# Reading an antibody interface against a DUF2283 protein

The target is a DUF2283 domain-containing protein from the DPANN group of archaea, and the sequence may cover just one domain.

Target sequence: MLRKFNFDYDFENDSLFLFDPKSKSKASIELDDFIIDFNSHKEVSGIELLNASSFFKGVDLEGKTIDKQMLKGIQDCKIEITPKSNFIMIKFLLLFKSKKLLTTPVFIPTINEPSPAVAY

The starting binder is an antibody Fv: VH: QVQLQQSGPGLVKPSQTLSLTCTVAGGSVTDTTVYWSWIRQPAGKGLEWIGRIIADAFTFYNPSLKSRVTISVDTSKNQFSLRLSSVTAEDTAVYYCARERTYPEYDGAAMDVWGKGTTVTVSS VL: AIRMTQSPSSLSASVGDRVTITCQASQDINNELNWYQQKPGKAPKLLIYVASKLHTGVPSRFSGSGFGTDFTFTISSLQPEDIATYYCQQDYSNPITFGQGTKLEIK

Here is the predicted structure of the unmutated complex.
């Protein structure tokens, strides 16, 4: 199910933050360049991607490289979160000022992944 | 090649909802590289953009119609649809569905495939 | 909304003539301008995208140029099958808008 997230791209620090303004973070996990926030219902409430341009460098958008300038051009964002037994699939839908839609999945392992801030 | 098949009633009474459907053949309505658009044309007049949808995710409407228009996708039938509520005689037109292809190497988009059109008359 | 103004509104020309249609945008739209042909009783058909690129299968007698606010569409040698109404359309920003059309007739 697609959820509309707000977004903020920090050009200076190359950090992309996606968040649900209606959801309060209670816990977080850090996995590689991702910081994933969860609410009291164990639902994703925010996603911060550090070094965002480096992450998207390997993603081809119909012959265009996604760099920091293009990340400044994000117009809208939705995410789809699909829980699986061993991971969470997070699908990013980013709409750019150039009218192009980027769709890319990210897989977050959940096995043996205790968070200091998350209670099961 | 992508083809668009239009369906829906040609006669609608004032104040009712106009409902039109466009079936996509040779492509997917959930294709993230294209927009699915609705355009209308009153007899002897120019073209008016109604709106568009991409990937069953983001919709865009002409502000002049926004309060009355809904564009939606039915993935199981590979269709996209137009609903226009509270119609008047001013809504009498030929209605077209179209595929809007993106050209990322040129930062462009254009309606490269069109349906044949549905003539809709709003009359008591 | 970006207003698109075509000139002329109608014109008559002979087979073999060079035909030129202009389109002016009310603001800078870079090259995000398309041209469509609509024959009587038919749906529009894409001819030119991104101001100057020929759509697949479109004859080379059709061409387009322009950048910013002023755009030109040209038929180098008019053919009988080119009788149609021609529309420009900007794709720079929502809402998407069309020119009012140019009706082209033979003779």
């Amino acid at each position: 199910m697609l959820r509309k997230f707000n977004f903020d791209y920090d050009f200076e620090n190359d950090s992309l933050f996606l968040f649900d303004p209606k959801s309060k973070s209670k816990a977080s996990i850090e996995l590689d360049d991702f910081i994933i926030d969860f609410n009291s219902h164990k639902e994703v409430s925010g996603i911060e991607l550090l070094n965002a341009s480096s992450f998207f460098k390997g993603v081809d958008l119909e012959g265009k490289t996604i760099d920091k300038q293009m990340l400044k051009g994000i117009q809208d964002c939705k995410i789809e979160i699909t829980p699986k037994s061993n991971f969470i699939m997070i699908k990013f839908l980013l709409l750019f000022k150039s009218k192009k839609l980027l769709t890319t999945p990210v897989f977050i392992p959940t096995i043996n992944e205790p968070s200091p801030a998350v209670a099961y | 090649q992508v083809q668009l098949q239009q369906s829906g009633p040609g006669l609608v009474k004032p104040s009712q909802t106009l409902s039109l459907t466009c079936t996509v053949a040779g492509g997917s309505v959930t294709d993230t590289t294209v927009y699915w658009s609705w355009i209308r044309q009153p007899a002897g007049k120019g073209l008016e953009w109604i709106g568009r949808i991409i990937a069953d995710a983001f919709t865009f409407y002409n502000p002049s119609l926004k309060s009355r228009v809904t564009i939606s996708v039915d993935t199981s039938k590979n269709q996209f649809s137009l609903r226009l509520s509270s119609v008047t005689a001013e809504d009498t037109a030929v209605y077209y569905c179209a595929r809007e292809r993106t050209y990322p190497e040129y930062d462009g988009a254009a309606m490269d495939v069109w349906g044949k059109g549905t003539t809709v008359t709003v009359s008591s | 909304a970006i207003r698109m103004t075509q000139s002329p509104s109608s014109l008559s020309a002979s087979v073999g003539d060079r035909v030129t249609i202009t389109c002016q945008a009310s603001q800078d739209i870079n090259n995000e301008l398309n041209w469509y042909q609509q024959k009587p009783g038919k749906a529009p058909k894409l001819l030119i995208y991104v101001a100057s690129k020929l759509h697949t299968g479109v004859p080379s007698r059709f061409s387009g140029s322009g950048f910013g606010t002023d755009f030109t569409f040209t038929i180098s040698s008019l053919q009988p099958e080119d009788i149609a109404t021609y529309y420009c359309q900007q794709d720079y920003s929502n809402p998407i808008t069309f020119g009012q059309g140019t009706k082209l007739e033979i003779k």

The site spans strand residues Q75–K78, L93, L95, K99–L101 and T103, and loop residues L2, E62–K64 and S98. Numbering runs sequentially along each chain, and residues without a heavy-chain or light-chain label belong to the target.

Nothing here was made or assayed, so all structures and binding effects are predictions. Each candidate is built on the running best and compared with it.

## Heavy-chain A57→Q

What does heavy-chain A57→Q do in CDR-H2? It is predicted to destabilize the complex. Alanine hydrogen-bonds to K78 through its backbone, which needs no long polar side chain. The glutamine candidate cannot be placed reliably, leaving the cause uncertain.

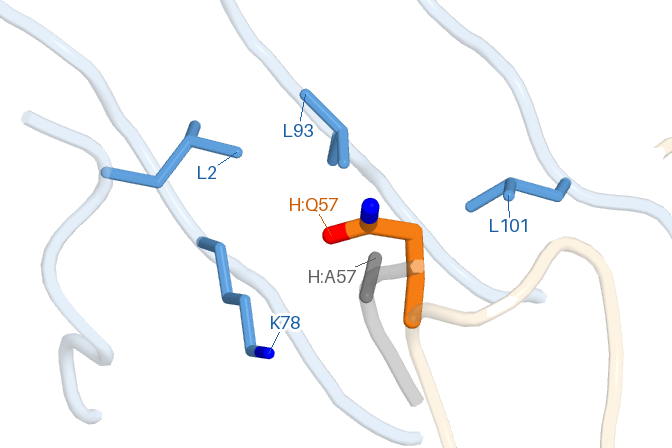
Heavy-chain A57→Q near L2, K78, L93 and L101, with the old side chain gray, the new one orange and target residues blue. Only one of the repeated predictions is pictured each time, with dashes for its possible hydrogen bonds; the discussion ignores those that don't recur across predictions.

## Heavy-chain Y35→Q and A55→M

How do heavy-chain Y35→Q and A55→M fare together? The pair is predicted to be harmful. The CDR-H1 tyrosine lies against K99 and hydrogen-bonds to its backbone, while the CDR-H2 alanine only grazes L101. Losing the ring may matter, but the new arrangement is uncertain and neither mutation is isolated.

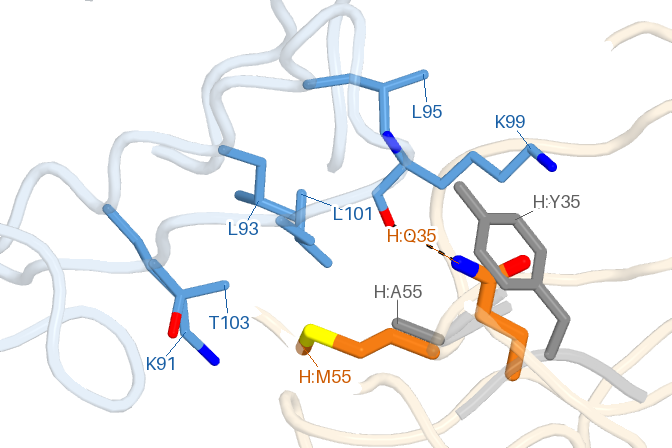
Heavy-chain Y35→Q and A55→M with L93, L95, K99 and L101.

## Heavy-chain F58→N and F60→M, light-chain E32→L and Y92→S

What follows from heavy-chain F58→N and F60→M with light-chain E32→L and Y92→S? They are predicted to destabilize the complex severely. In the running best, heavy-chain F58 covers D76–K78, L93, L95 and L101, heavy-chain F60 meets L95, and light-chain E32 pairs with K99; light-chain Y92 has no lasting contact. No dependable placement emerges, plausibly because aromatic surface and a complementary charge disappear together.

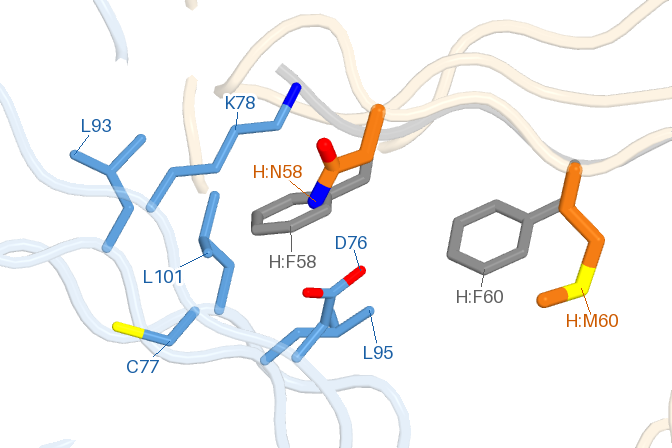
Heavy-chain F58→N and F60→M, overlaid on the earlier design's pose, with D76–K78, L93, L95 and L101.

## Heavy-chain Y35→D, F58→Y and F60→Y, light-chain Y92→D

And heavy-chain Y35→D, F58→Y and F60→Y with light-chain Y92→D? This set is predicted to be very harmful, and its geometry is unresolved. Both CDR-H2 rings gain hydroxyls that could be costly to bury near the target's leucines. The ring beside K99 also goes, so the blame cannot be assigned.

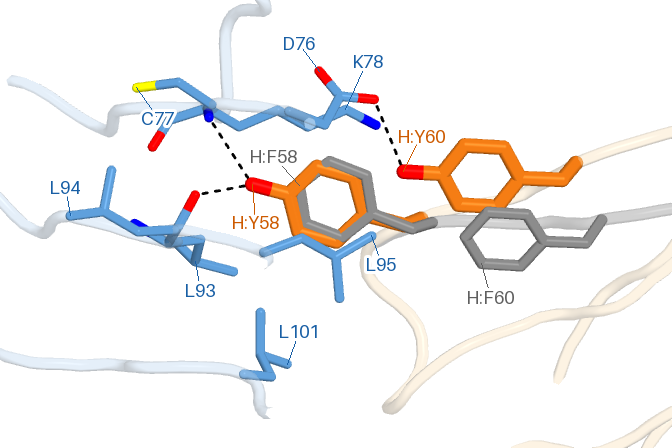
Heavy-chain F58→Y and F60→Y with D76–K78, L93, L95 and L101.

## Heavy-chain T33→V, A57→L and F58→W, light-chain D91→E

What about heavy-chain T33→V, A57→L and F58→W with light-chain D91→E? Together they are predicted to destabilize the complex. Heavy-chain T33 originally touches E62, and light-chain D91 holds K99 by a salt bridge and a backbone hydrogen bond. A longer acid and a bulkier CDR-H2 might disturb the fit, though no trustworthy structure shows this.

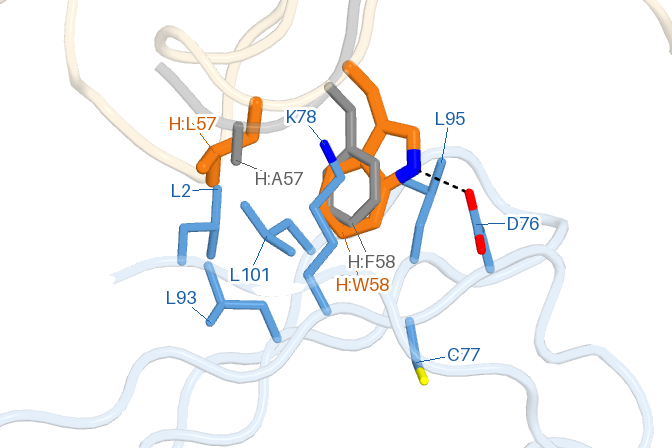
Heavy-chain A57→L and F58→W with D76–K78, L93, L95 and L101.

## Heavy-chain A57→E

How does an acid fare, as in heavy-chain A57→E? The mutation is predicted to be harmful. Glutamate could in principle pair with K78, but it would also bring charge near L93 and L101. With the binding mode uncertain, that conflict is only an inference.

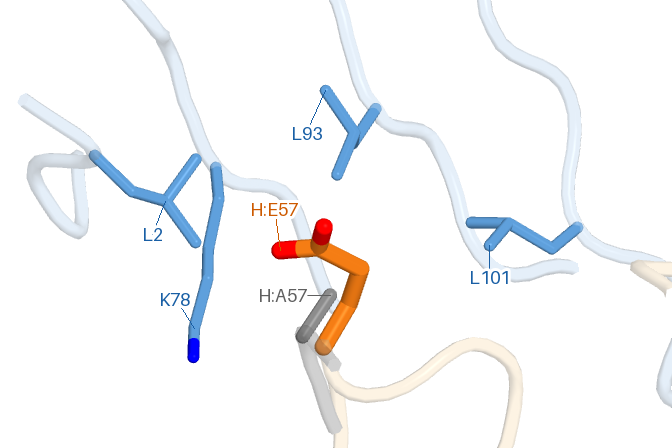
Heavy-chain A57→E with L2, K78, L93 and L101.

## Heavy-chain Y35→E and light-chain Y92→G

What happens with heavy-chain Y35→E and light-chain Y92→G? The pair is predicted to destabilize the complex, and no clear placement results. An acid may be a poor substitute for a ring lying along K99, although glycine could also loosen CDR-L3.

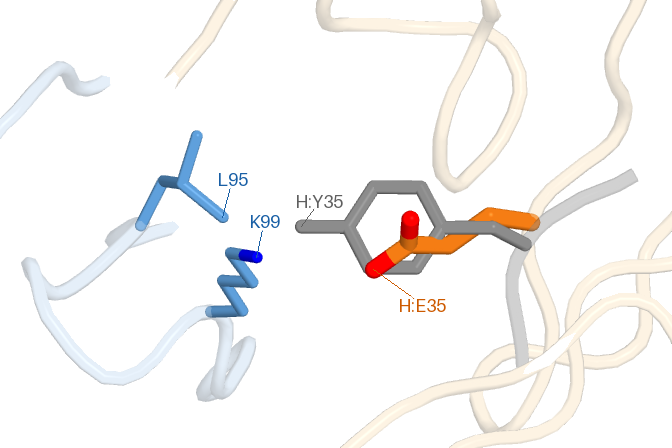
Heavy-chain Y35→E with L95 and K99.

## Heavy-chain A57→V

Where does heavy-chain A57→V lead? It is predicted to stabilize the complex greatly, and becomes the running best. Valine keeps the backbone bond to K78 and reaches L93 and L101, suggesting that a compact nonpolar group suits this spot.

In CDR-H3, heavy-chain T102 gains a hydrogen bond to E62, and heavy-chain Y103 and Y106 gain backbone bonds to K100. Light-chain D91 loses its packing against K99.

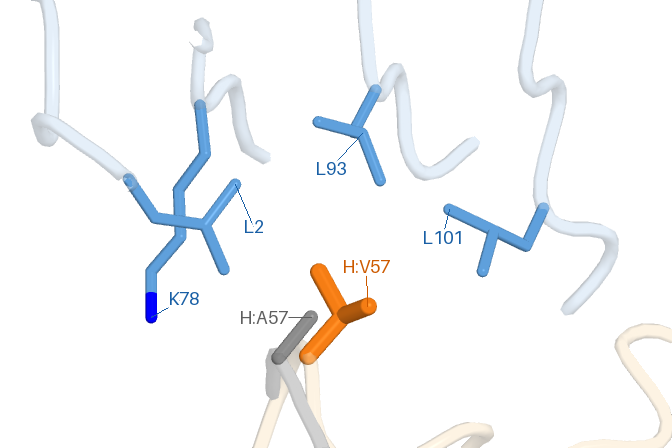
Heavy-chain A57→V with L2, K78, L93 and L101.

## Heavy-chain Y35→W and E105→Y

What comes of heavy-chain Y35→W and E105→Y? The pair is predicted to be helpful, and both carry forward. Tryptophan preserves the K99 contacts and extends to L95. In CDR-H3, tyrosine replaces a glutamate with no stable partner, resting on G63 and bonding backbone to backbone with E62.

Heavy-chain T102 now leans on K100, while heavy-chain T33 leaves E62 and heavy-chain D107 loses a backbone bond to K99. Either new ring could account for the gain.

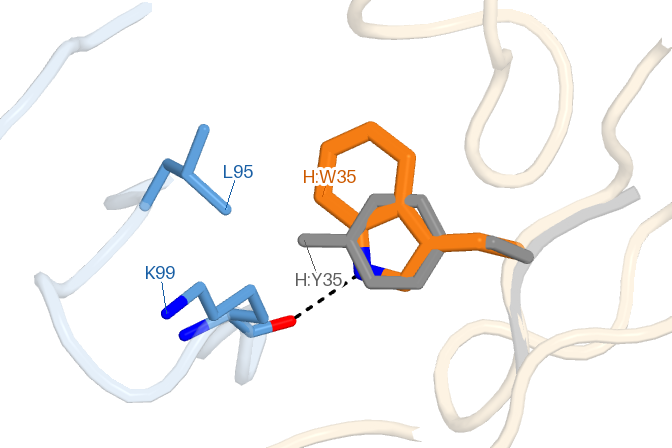
Heavy-chain Y35→W with L95 and K99.

## Heavy-chain V57→A

What does the reversion heavy-chain V57→A do? It is predicted to be harmless, with no clear gain, so the running best keeps valine. Alanine retains the K78 bond but gives up L93 and L101. Heavy-chain F58 picks up L93 and heavy-chain D107 regains its K99 bond, perhaps compensating. Valine's advantage seems to depend on its surroundings.

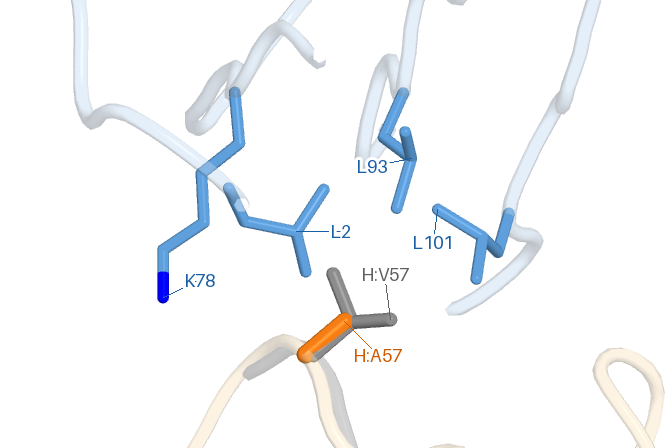
Heavy-chain V57→A with L2, K78, L93 and L101.

## Heavy-chain R52→L and Y103→W

How about heavy-chain R52→L and Y103→W? These are predicted to destabilize the complex sharply. Leucine loses arginine's faint contact with K99, while tryptophan keeps the backbone bond to K100. Heavy-chain I54 and V57 leave L101 and heavy-chain T102 leaves K100, although CDR-H2 gains contacts with Q75, L93 and L95. This shift may contribute, but does not clearly explain so large a loss.

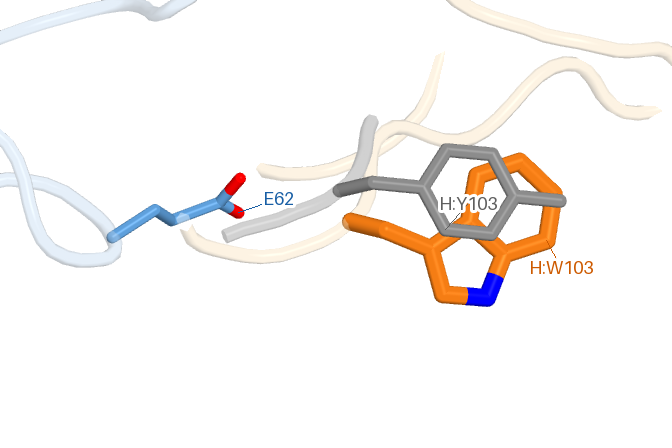
Heavy-chain Y103→W with E62.

## Heavy-chain R52→E and T102→N

What is the effect of heavy-chain R52→E and T102→N? The combination is predicted to be harmful. The new glutamate and heavy-chain E100 form salt bridges with K99, but light-chain E32 loses its own, and light-chain D91 loses its backbone bond. Asparagine bonds to the K99 backbone, giving up threonine's E62 bond and packing against K99 and K100. Heavy-chain T33 regains E62 as heavy-chain V57 leaves L101. Added acid seems to reshuffle the lysine's partners.

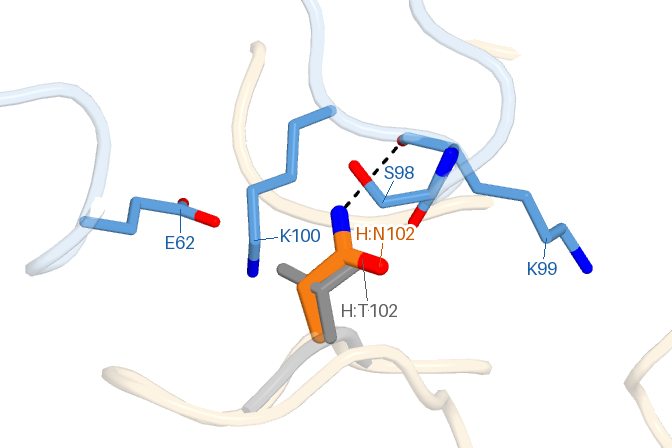
Heavy-chain T102→N with E62, S98, K99 and K100.

## Heavy-chain F58→G

What does heavy-chain F58→G do on its own? It is predicted to be highly harmful, leaving no credible bound arrangement. Glycine removes the ring spanning D76–K78, L95 and L101 and makes the loop more flexible. That ring probably anchors CDR-H2.

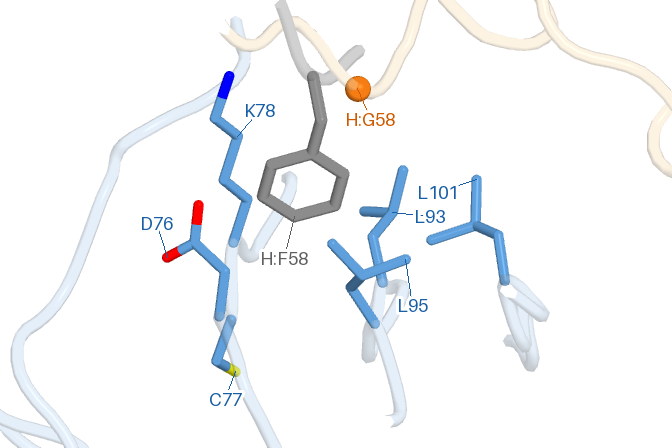
Heavy-chain F58→G with D76–K78, L93, L95 and L101.

## Heavy-chain V57→A, F60→Q and Y106→E, light-chain H55→Q

How do heavy-chain V57→A, F60→Q and Y106→E combine with light-chain H55→Q? They are predicted to stabilize the complex, and all join the running best. Heavy-chain Q60 trades contact with L95 for a hydrogen bond to Q75. Heavy-chain A57 and E106 keep their backbone bonds to K78 and K100, and light-chain position 55 stays uninvolved.

Heavy-chain T33, F58 and D107 recover contacts with E62, L93 and K99, respectively. The reversion alone was neutral, so the gain probably involves the other mutations, none of them isolated.

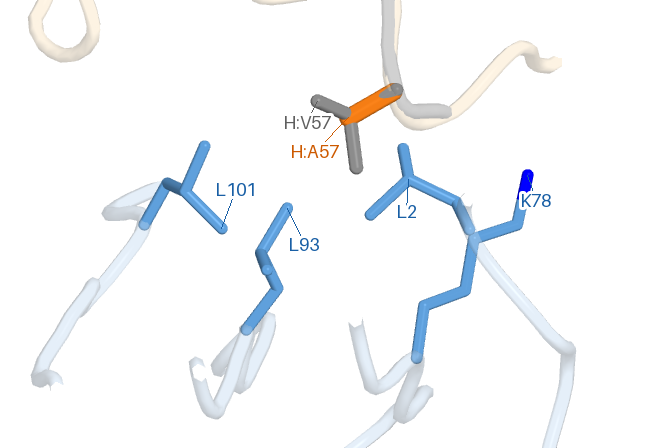
Heavy-chain V57→A with L2, K78, L93 and L101.

## Heavy-chain R52→G, P104→L and E106→H, light-chain D91→R

What results from heavy-chain R52→G, P104→L and E106→H with light-chain D91→R? A large destabilization is predicted. Light-chain R91 still touches K99 but lacks aspartate's salt bridge and backbone bond; light-chain E32 and heavy-chain D107 also lose bonds to that lysine. Leucine settles against E62, histidine keeps the K100 bond, and glycine makes no contact. Repulsion near K99 is a plausible contributor.

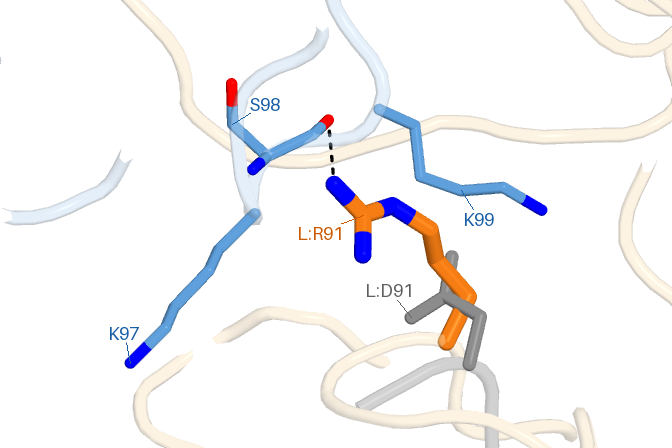
Light-chain D91→R with K97, S98 and K99.

## Heavy-chain T32→V, A57→W and Q60→F, light-chain E32→Y

And heavy-chain T32→V, A57→W and Q60→F with light-chain E32→Y? The group is predicted to be very harmful. It removes the side chains bonding to Q75 and K99, alters the threonine touching L101, and adds a large ring near K78. Lost polar bonds or crowding could be responsible, but the structure is too uncertain to tell.

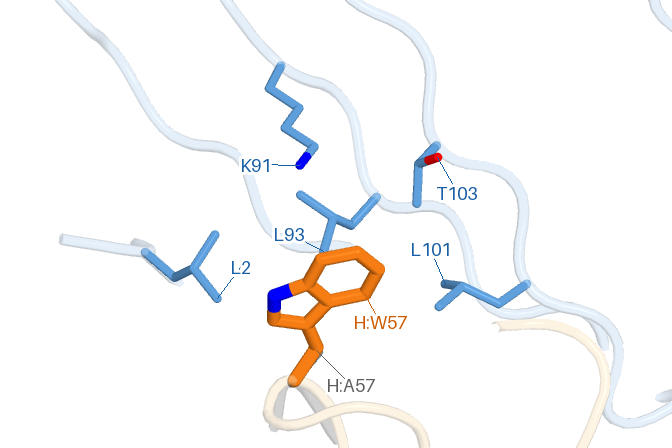
Heavy-chain A57→W with L2, K91, L93, L101 and T103.

## Heavy-chain A109→P

What does heavy-chain A109→P do in CDR-H3? It is predicted to destabilize the complex strongly, with no reliable placement. Alanine only brushes K99, so contacts explain little. Proline restricts the backbone and removes an amide hydrogen, which may distort the loop.

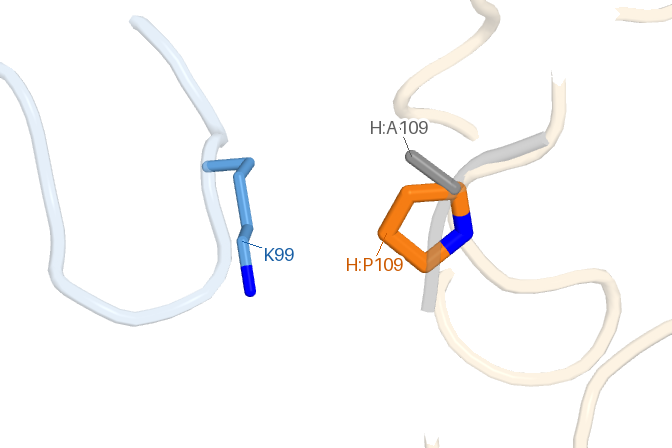
Heavy-chain A109→P with K99.

## What this target wants from a binder

The best design overall carries heavy-chain Y35→W, F60→Q, E105→Y and Y106→E, plus light-chain H55→Q. It is predicted to bind far better than the start, with a confidently modelled interface.

Its sequence: VH: QVQLQQSGPGLVKPSQTLSLTCTVAGGSVTDTTVWWSWIRQPAGKGLEWIGRIIADAFTQYNPSLKSRVTISVDTSKNQFSLRLSSVTAEDTAVYYCARERTYPYEDGAAMDVWGKGTTVTVSS VL: AIRMTQSPSSLSASVGDRVTITCQASQDINNELNWYQQKPGKAPKLLIYVASKLQTGVPSRFSGSGFGTDFTFTISSLQPEDIATYYCQQDYSNPITFGQGTKLEIK

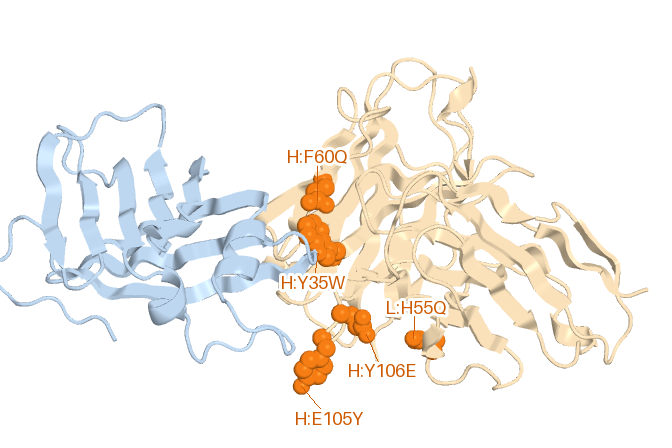
The final complex, with the target pale blue, the binder pale orange and side chains that differ from the start as orange spheres.

The predictions favor covering L93, L95 and L101 with phenylalanine at heavy-chain 58, supported by heavy-chain T32 and I54 and a compact alanine or valine at heavy-chain 57. At the edge, heavy-chain Q60 offers Q75 a polar partner.

Around K99, they favor a large aromatic at heavy-chain 35 and acids at light-chain 32 and 91. In CDR-H3, heavy-chain T102 and Y105 engage E62, heavy-chain D107 pairs with K64, and the backbone at heavy-chain 103 and 106 bonds to K100.

They disfavor long polar side chains at heavy-chain 57, glycine at heavy-chain 58 and proline at heavy-chain 109. More tentatively, since these changes came in groups, they argue against replacing heavy-chain R52 or removing the light-chain acids around K99.